A cysteine in a short loop between two helices is the most distinctive residue of this site, with a glycine and a serine beside it and charged side chains nearby. It belongs to an HTH AraC/XylS-type domain-containing protein from Pectobacterium, and the binder is an antibody Fv. All structures and outcomes here are computed, so each verdict reflects a predicted interface and no measured affinity.

Target sequence: MVATLRRRLSAEQTRFDVLLLETRMQHAMMLVQTTSWSMQRLAEACGYKSSARFSEQFKNRFGCSPTKIR

Starting Fv: VH: EVQLVESGGGLVQPGGSLRLSCAASGFTDSEFNMHWVRQAPGQGLEWVAYINLYFNFKSYADSVKGRFTISADTSKNTAYLQMNSLRAEDTAVYYCARERFGLLNPKGNWRLDYWGQGTLVTVSS VL: DIQMTQSPSSLSASVGDRVTITCRASQSIGDYLAWYQQKPGKAPKLLIYSADYLQSGVPSRFSGSRSGTDFTLTISSLQPEDFATYYCQQAHVDTDFFTFGQGTKVEIK

Modelled complex:
């Protein structure tokens, strides 16, 4: 039953990854609302190498880019 | 089961105002954007504006900025488009459409998956 | 400012033909492009999202593809009900603007 266990582990990793992303996006929202940091600085603080990737994930979570919050 | 119904279209003189409504029903989640898209007679589709119903954030096309205001009443699941200083080039069928977003299936985001049937606005002397 | 250049503006084809419609973005938009079909007097209908994902209920003769900033809608075997105008649509992550291509009218010979 190794295949069944691997499917269960993959599903748990997916759930964990989504929870981490949710936590990171809530932190991003707080920083967007409380700072005047550039998009690149916000991205770096949230663990992203590029502001484009950061903005994409932010928009996936909140339905708008970070610049619309400000 | 999702349904969008536009209303409020009609004939108006240049410089006049009109308010469109988009009533939504059948939604099972609260995290989506509502869009207005217009189509002038014999022309293509033109995006007008959206509102994020959860956070009340708004974006407008440059062609309408300063003249149109999008708003929402979440207790009625209704979006509105207040159109002021209307011009002949604003003559169009106005559609409302839903944009889905979320973290669980991001490939399905940023698409207009449900559309109303449209309401006609005619700006003429 | 992202421009979407859709081509051709119109085409005529026979039932059974393979039809290809192209959209080019003026800058990178990733995979966030959708295709819509609109028949006269009707609201647009979503066909393809995320460049190449088929919307539920859409016939498998429709497909999408991406190469860089070029996006293609293909109808593998044109049917009489595919007479319509087709639009691409993008949403760029950083701008919160949505832009449609100019449309491609497909006429059946």
């Amino acid at each position: 039953m190794v295949a069944t266990l691997r499917r269960r582990l993959s599903a748990e990793q997916t759930r964990f990854d989504v929870l981490l992303l949710e936590t990171r996006m809530q932190h991003a929202m707080m920083l967007v609302q409380t700072t005047s940091w550039s998009m690149q600085r916000l991205a770096e603080a949230c663990g992203y190498k590029s502001s484009a990737r950061f903005s994409e994930q932010f928009k996936n979570r909140f339905g708008c880019s970070p610049t619309k919050i400000r | 089961e999702v349904q969008l119904v536009e209303s409020g279209g009609g004939l108006v003189q240049p410089g006049g105002s009109l308010r469109l409504s988009c009533a939504a029903s059948g939604f099972t989640d609260s995290e989506f954007n509502m869009h207005w898209v217009r189509q002038a007679p014999g022309q293509g589709l033109e995006w007008v504006a959206y509102i994020n119903l959860y956070f009340n954030f708004k974006s407008y096309a440059d062609s309408v900025k300063g003249r149109f205001t999008i708003s929402a009443d979440t207790s009625k699941n209704t979006a509105y488009l207040q159109m002021n200083s209307l011009r002949a080039e604003d003559t169009a069928v106005y559609y409302c459409a839903r944009e889905r977003f979320g973290l669980l299936n991001p490939k399905g985001n940023w698409r207009l998956d449900y559309w109303g049937q449209g309401t006609l606005v005619t700006v003429s002397s | 400012d992202i421009q979407m250049t859709q081509s051709p503006s119109s085409l005529s084809a026979s039932v059974g033909d393979r039809v290809t419609i192209t959209c080019r973005a003026s800058q990178s938009i990733g995979d966030y492009l959708a295709w819509y079909q609109q028949k006269p007097g009707k609201a647009p209908k979503l066909l393809i999202y995320s460049a190449d994902y088929l919307q539920s209920g859409v016939p498998s003769r429709f497909s999408g593809s991406r190469s860089g900033t070029d996006f293609t809608l293909t109808i593998s075997s044109l049917q009489p009900e595919d007479f319509a105008t087709y639009y691409c649509q993008q949403a760029h992550v950083d701008t919160d603007f949505f832009t449609f291509g100019q449309g491609t009218k497909v006429e059946i010979k």

Residues are numbered sequentially along each chain. In the starting model, CDR-H2 lies against target Met29, Phe62, Cys64 and Ile69. CDR-H3 covers target Lys59 through Gly63 and reaches Leu21 and Glu22, while the light chain meets target Glu56 and the region around Ser65. Each trial mutates the best design so far, called the incumbent, and is compared with it.

Trial 1. What happens with heavy-chain Tyr50→Ser in CDR-H2 and Trp110→Thr in CDR-H3?

Prediction: The pair is tolerated, ranking about level, and the incumbent stays. Tyr50 only grazes target Gly63 and Cys64, while Trp110 rests on target Glu56 and Lys59. Neither small replacement keeps a steady contact. Light-chain Asp96 moves its salt bridge from target Lys59 to Lys68, so the surrounding interface may be able to adjust.

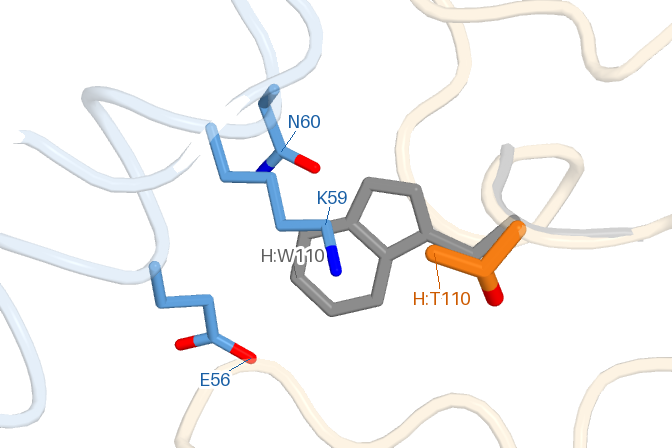
Heavy-chain Trp110→Thr near target Glu56, Lys59 and Asn60, with the old side chain gray, the new one orange and target residues blue. Only one of the repeated predictions is pictured each time, with dashes for its possible hydrogen bonds; the discussion ignores those that don't recur across predictions.

Trial 2. How does heavy-chain Tyr50→Asn fare with light-chain Tyr32→Leu in CDR-L1?

Prediction: Predicted binding is essentially unchanged, and neither mutation is kept. Leucine gives up the tyrosine's hydrogen bond and packing with target Glu56, and Asn50 finds no steady partner. Hydrogen bonds appear from heavy-chain Ser59 to target Lys68 and from the light-chain Thr95 backbone to target Lys59, perhaps offsetting the loss.

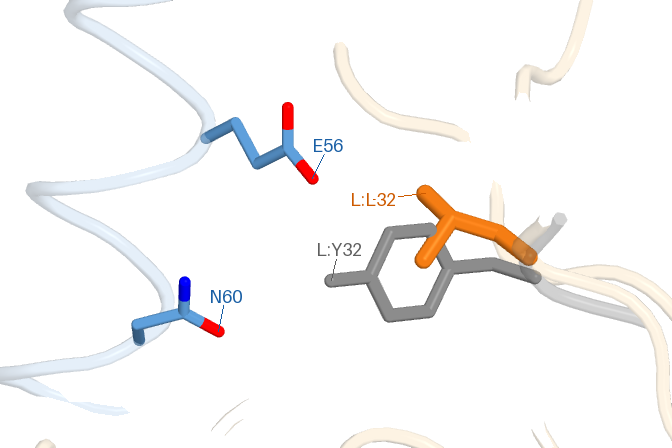
Light-chain Tyr32→Leu beside target Glu56 and Asn60.

Trial 3. What follows from heavy-chain Glu31→Tyr in CDR-H1 and Glu99→Asp in CDR-H3?

Prediction: The variant ranks lower and is set aside. Glu31 forms a salt bridge with target Arg61, which neutral tyrosine cannot reproduce. Glu99 has no steady target contact, though shortening it could affect its own loop. The variant cannot be placed reliably, so the lost charge pair is only a plausible cause.

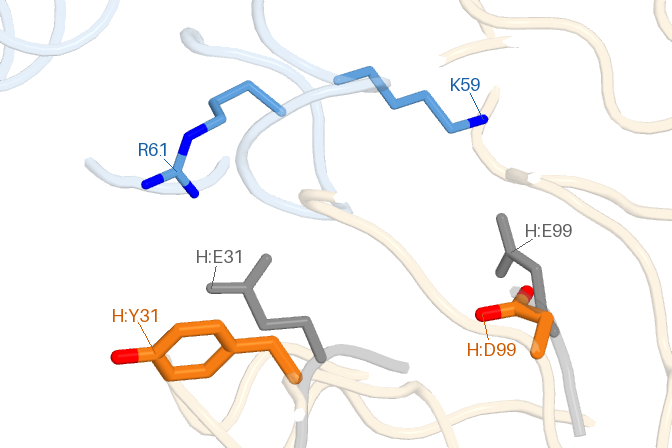
Heavy-chain Glu31→Tyr and Glu99→Asp, shown with target Lys59 and Arg61.

Trial 4. What is the effect of heavy-chain Leu103→Thr in CDR-H3 with light-chain Val93→Gln in CDR-L3?

Prediction: The modelled interface deteriorates, so the incumbent remains. Leu103 nestles against target Leu21, Glu22, Asn60 and Arg61, and Val93 touches target Glu56. Both replacements are more polar, and threonine also has less reach than leucine. Poorer packing is a reasonable guess, but the variant's position on the target is too uncertain to tell.

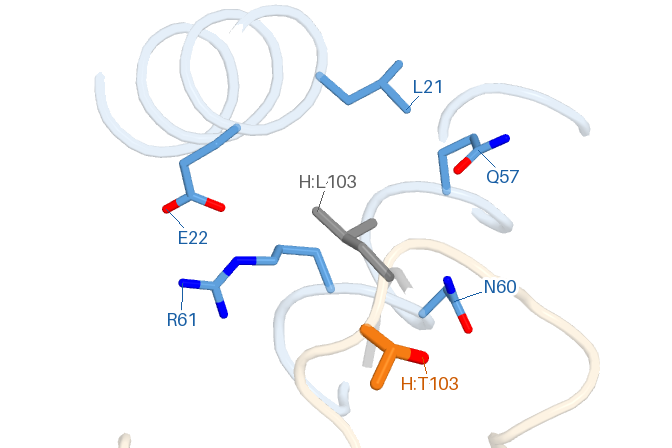
Heavy-chain Leu103→Thr among target Leu21, Glu22, Asn60 and Arg61.

Trial 5. Where do heavy-chain Phe32→Tyr in CDR-H1 and Phe57→Val in CDR-H2 leave the design?

Prediction: Predicted affinity rises, and this variant becomes the incumbent. Position 32 has no steady target contact either way. Phe57 lies on target Cys64 and Ile69, whereas valine lies on Cys64 and Lys68, and heavy-chain Phe55 now reaches target Ile69. Removing one ring may let its neighbour settle, although the two mutations cannot be credited separately.

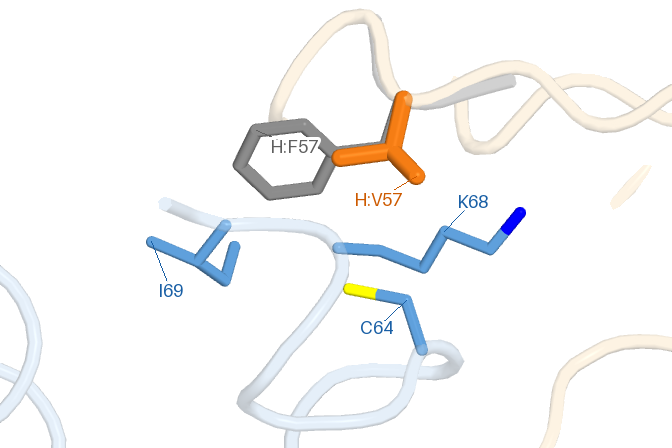
Heavy-chain Phe57→Val next to target Cys64, Lys68 and Ile69.

Trial 6. What about heavy-chain Asn52→Tyr in CDR-H2 together with light-chain Asp96→Ser in CDR-L3?

Prediction: This combination is predicted to be severely damaging and is dropped. Asn52 hydrogen-bonds to the backbone of target Phe62, where a bulky ring may not fit. Asp96 pairs with target Lys59 and hydrogen-bonds to both backbone and side chain of target Ser65, and serine lacks its charge and length. No dependable pose emerges, so either change could be responsible.

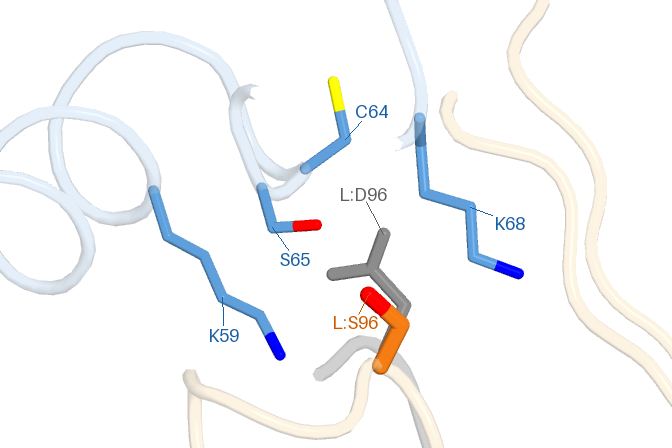
Light-chain Asp96→Ser, with the variant laid onto the earlier design's pose, near target Lys59, Cys64, Ser65 and Lys68.

Trial 7. How does CDR-H3 respond to heavy-chain Leu103→Val and Trp110→Asn?

Prediction: Predicted binding is reduced, and the incumbent holds. Valine keeps target Leu21 but loses Glu22, Asn60 and Arg61. Asn110 leaves target Glu56 and Lys59 and merely brushes Asn60. Since the tryptophan could be spared in trial 1, the shorter side chain at 103 is the likelier culprit, in keeping with trial 4.

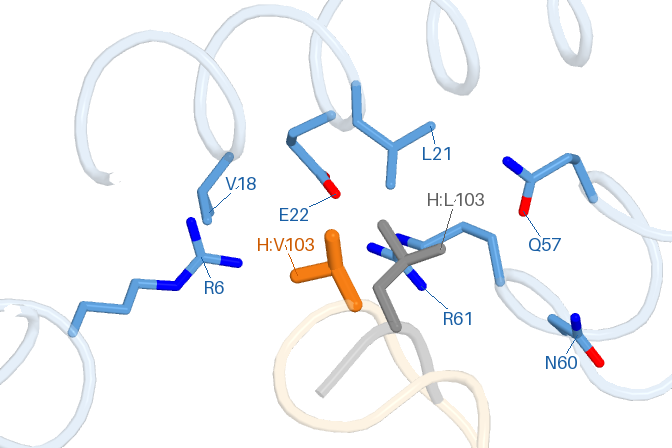
Heavy-chain Leu103→Val facing target Leu21, Glu22, Asn60 and Arg61.

Trial 8. What do light-chain Val93→Ala and Asp94→Glu do in CDR-L3?

Prediction: The modelled interface improves, and both mutations enter the incumbent. Alanine still packs against target Glu56. Asp94 only skims target Ser55 and Ser65, while the longer glutamate hydrogen-bonds to target Ser51 and touches Ala52. That extra reach may help, even though light-chain Asp96 loses its salt bridge to target Lys59 and its packing on Cys64.

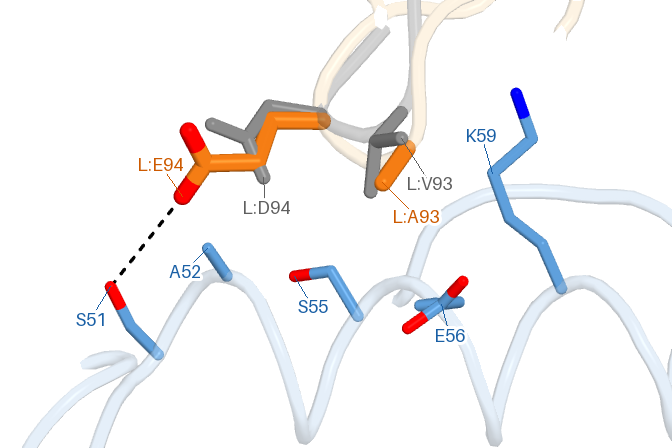
Light-chain Val93→Ala and Asp94→Glu alongside target Ser51, Ala52, Ser55 and Glu56.

Trial 9. What comes of heavy-chain Asn109→Ser in CDR-H3 with light-chain His92→Ala in CDR-L3?

Prediction: Predicted affinity falls, and both mutations are discarded. Serine preserves the hydrogen bond to target Asn60, but heavy-chain Leu103 stops packing on that residue. Ala92 loses the backbone hydrogen bond that His92 makes to target Lys59. Other polar contacts appear, including a restored salt bridge from light-chain Asp96 to target Lys59, but apparently do not compensate.

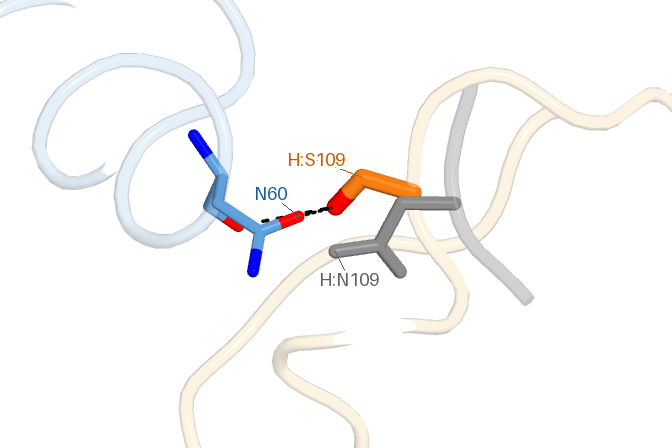
Heavy-chain Asn109→Ser beside target Asn60.

Trial 10. How do heavy-chain Tyr50→Trp, Phe55→Leu and Val57→Leu, all in CDR-H2, work out?

Prediction: The trio ranks higher and is carried forward as the incumbent. Trp50 packs on target Cys64, which tyrosine scarcely reaches. Leu57 keeps target Cys64 and Lys68, while Leu55 keeps Met29 but releases Phe62 and Ile69. Better nonpolar cover of the cysteine may outweigh those losses, though no mutation is tested alone.

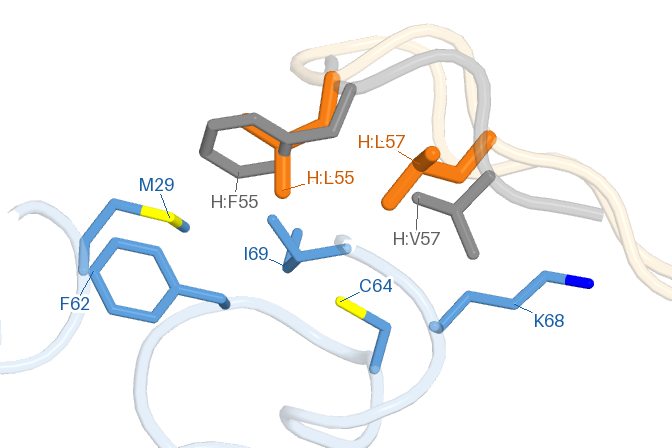
Heavy-chain Phe55→Leu and Val57→Leu with target Met29, Phe62, Cys64, Lys68 and Ile69.

Trial 11. What if heavy-chain Asn109→Ser is paired with light-chain Tyr32→Trp?

Prediction: This design ranks below the incumbent and is not kept. Trp32 reproduces the tyrosine's hydrogen bond and packing with target Glu56. Ser109, however, loses the hydrogen bond to target Asn60, and heavy-chain Leu103 and Trp110 lose their contacts with it too. The cost therefore seems to lie around that target asparagine.

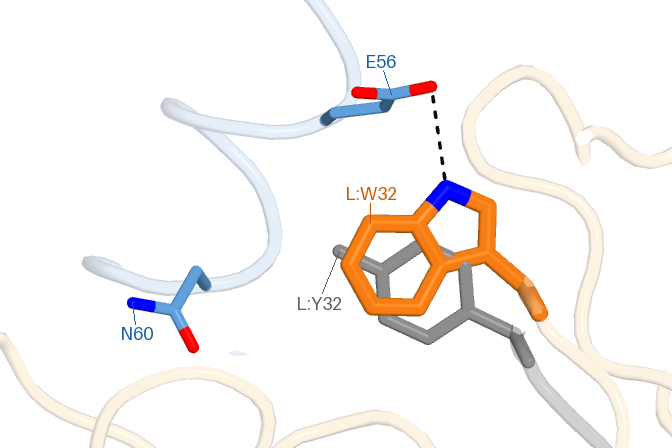
Light-chain Tyr32→Trp near target Glu56 and Asn60.

Trial 12. How do heavy-chain Asn109→Ser and light-chain His92→Ala behave on the present incumbent?

Prediction: They are again predicted to be damaging, and the incumbent stands. This time Ala92 retains the backbone hydrogen bond to target Lys59. Ser109 bonds to the backbone of target Lys59 in place of Asn60, and heavy-chain Leu103 and Trp110 also let go of Asn60. Every Ser109 variant loosens Leu103 there, suggesting that Asn109 helps organize the loop.

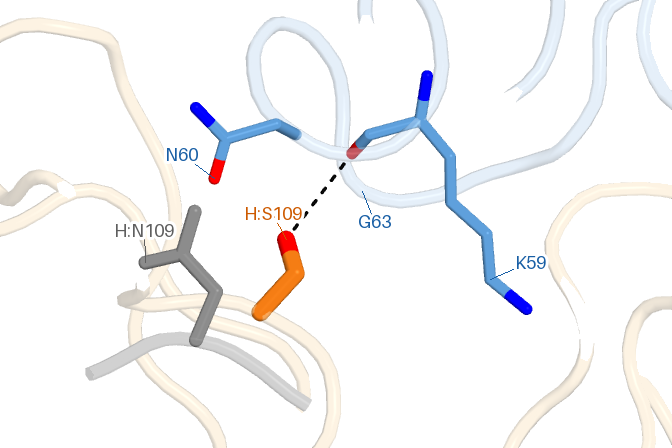
Heavy-chain Asn109→Ser with target Lys59, Asn60 and Gly63.

Trial 13. What results from light-chain Asp31→Asn and Tyr32→Trp in CDR-L1, plus Ala91→Ser in CDR-L3?

Prediction: The ranking hardly moves, so the incumbent is retained. Positions 31 and 91 make no steady target contact before or after. Tryptophan, like tyrosine, offers a ring and a hydrogen-bond donor to target Glu56. Its acceptance here points further toward heavy-chain Ser109 as the liability in trial 11.

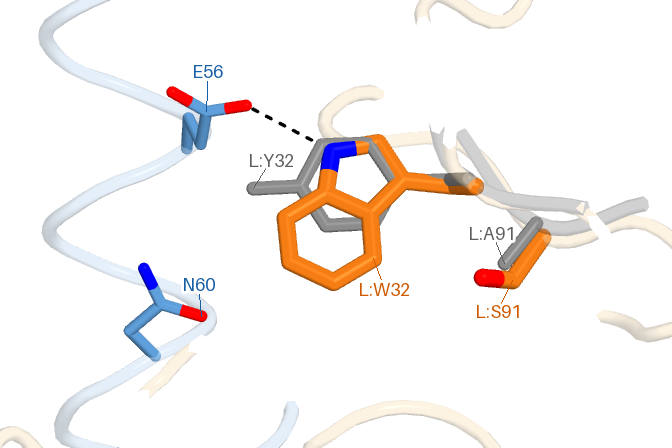
Light-chain Tyr32→Trp and Ala91→Ser, shown with target Glu56 and Asn60.

Trial 14. What is the outcome of heavy-chain Trp110→Glu with light-chain Asp96→Asn?

Prediction: Predicted affinity falls sharply, and the pair is rejected. Glu110 gains a salt bridge to target Lys59 but loses the tryptophan's packing on Glu56 and hydrogen bond to Asn60. Asn96 keeps its hydrogen bonds to target Ser65 but has no charge. Placing an acid near target Glu56 may be costly, as may removing one near target Lys68. The contacts alone do not explain so large a drop.

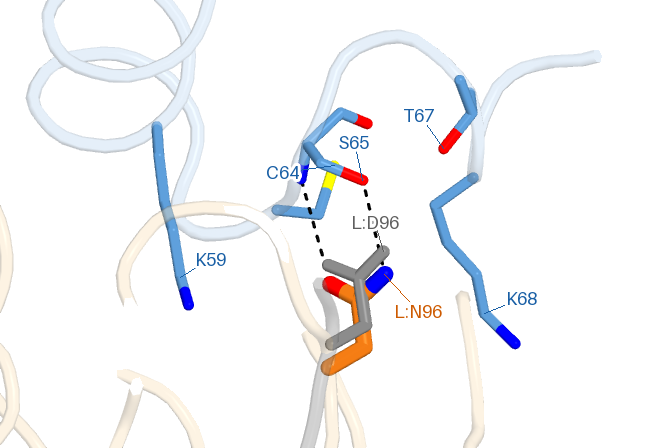
Light-chain Asp96→Asn among target Lys59, Cys64, Ser65 and Lys68.

Trial 15. How does the design take heavy-chain Ser59→Thr in CDR-H2 and light-chain Tyr32→His?

Prediction: The modelled interface is about as good as before, and the incumbent continues. Thr59 hydrogen-bonds to target Lys68, which serine only brushes. His32 keeps the hydrogen bond to target Glu56, but its smaller ring no longer packs there. A small gain and loss may cancel, or both may matter little.

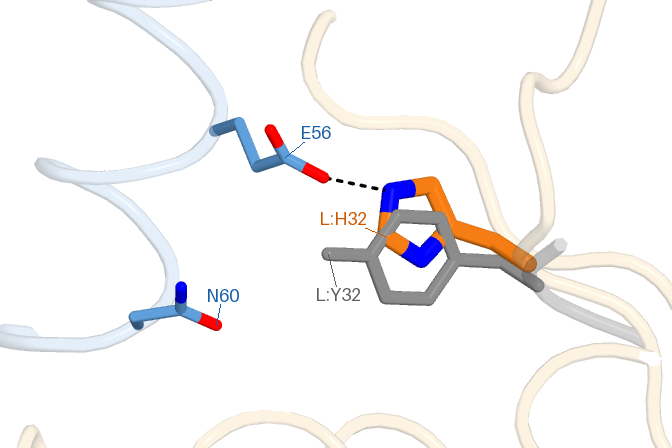
Light-chain Tyr32→His beside target Glu56 and Asn60.

Trial 16. What do heavy-chain Leu55→Trp in CDR-H2 and Phe101→Tyr in CDR-H3 bring?

Prediction: The variant ranks lower, leaving the incumbent in place. Trp55 adds target Phe62 to the existing contact with Met29, and Tyr101 lies on target Arg61, Phe62 and Gly63 just as phenylalanine does. Nothing in these contacts accounts for the decline. Crowding or a poorly accommodated hydroxyl is possible.

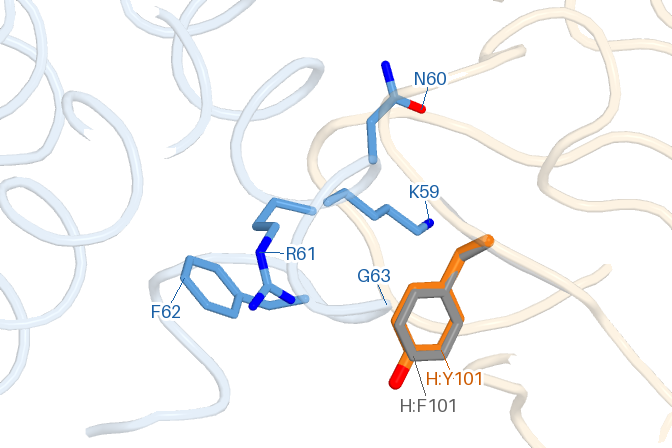
Heavy-chain Phe101→Tyr against target Arg61, Phe62 and Gly63.

Trial 17. What happens with heavy-chain Leu104→Gly in CDR-H3 and light-chain Glu94→Asp?

Prediction: Predicted binding is reduced, and neither mutation is adopted. Glycine removes a faint contact with target Thr14 and Val18. Glu94 by now only grazes the target, and aspartate actually gains a hydrogen bond to target Ser55. However, heavy-chain Leu103 slips off target Asn60, and heavy-chain Asn109 switches from that residue's side chain to its backbone. A flexible glycine may unsettle CDR-H3.

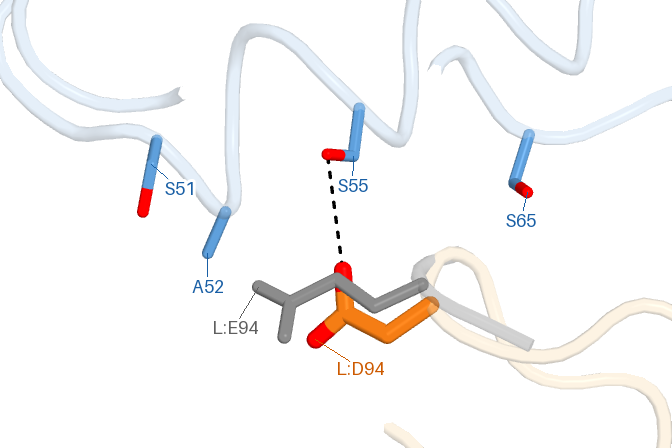
Light-chain Glu94→Asp near target Ser51, Ala52, Ser55 and Ser65.

The best design overall comes from trial 10. Relative to the start, it carries heavy-chain Phe32→Tyr, Tyr50→Trp, Phe55→Leu and Phe57→Leu, and light-chain Val93→Ala and Asp94→Glu. It ranks far higher than the starting Fv, with moderate confidence in its predicted interface.

Final Fv: VH: EVQLVESGGGLVQPGGSLRLSCAASGFTDSEYNMHWVRQAPGQGLEWVAWINLYLNLKSYADSVKGRFTISADTSKNTAYLQMNSLRAEDTAVYYCARERFGLLNPKGNWRLDYWGQGTLVTVSS VL: DIQMTQSPSSLSASVGDRVTITCRASQSIGDYLAWYQQKPGKAPKLLIYSADYLQSGVPSRFSGSRSGTDFTLTISSLQPEDFATYYCQQAHAETDFFTFGQGTKVEIK

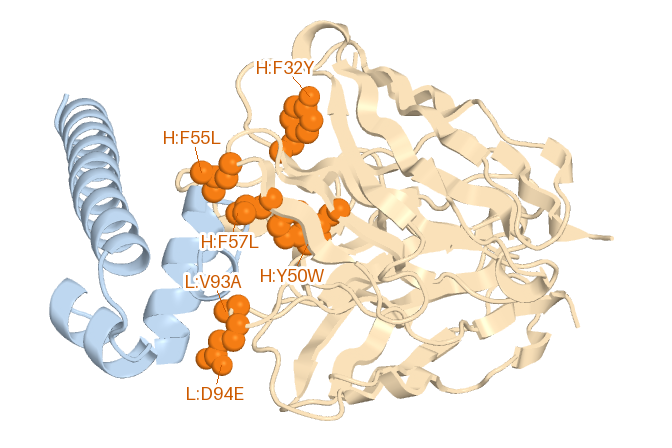
The whole final complex, with the target pale blue, the binder pale orange and side chains that differ from the start as orange spheres.

What does this target want from a binder? Because the mutations come in groups, each preference is an inference. Over target Met29, Cys64 and Lys68, the predictions favor a nonpolar surface of heavy-chain Trp50, Leu55 and Leu57. Around target Asn60 and Arg61, they favor an intact CDR-H3, with heavy-chain Phe101 as a plain ring, Gly102 bonding backbone to backbone, Leu103 long enough to span from target Leu21 to Arg61, and Asn109 supplying an amide.

The favored polar contacts are heavy-chain Glu31 against target Arg61, heavy-chain Asn33 and Asn52 on the backbone of target Gly63 and Phe62, and acidic light-chain Asp96 at target Ser65. Near target Ser51 to Glu56, small light-chain Ala93 with Glu94 does well. Light-chain position 32 is permissive, and heavy-chain Trp110 can be spared in at least one setting.

The predictions count against combinations that shorten heavy-chain 103 or 109, put glycine at heavy-chain 104, or enlarge heavy-chain 55 and 101 together. They most strongly disfavor removing the charge of light-chain Asp96 alongside a bulky ring at heavy-chain 52 or an acid at heavy-chain 110. An extra hydrogen bond or salt bridge does not by itself earn a better prediction, particularly when the contacts around target Asn60 come loose.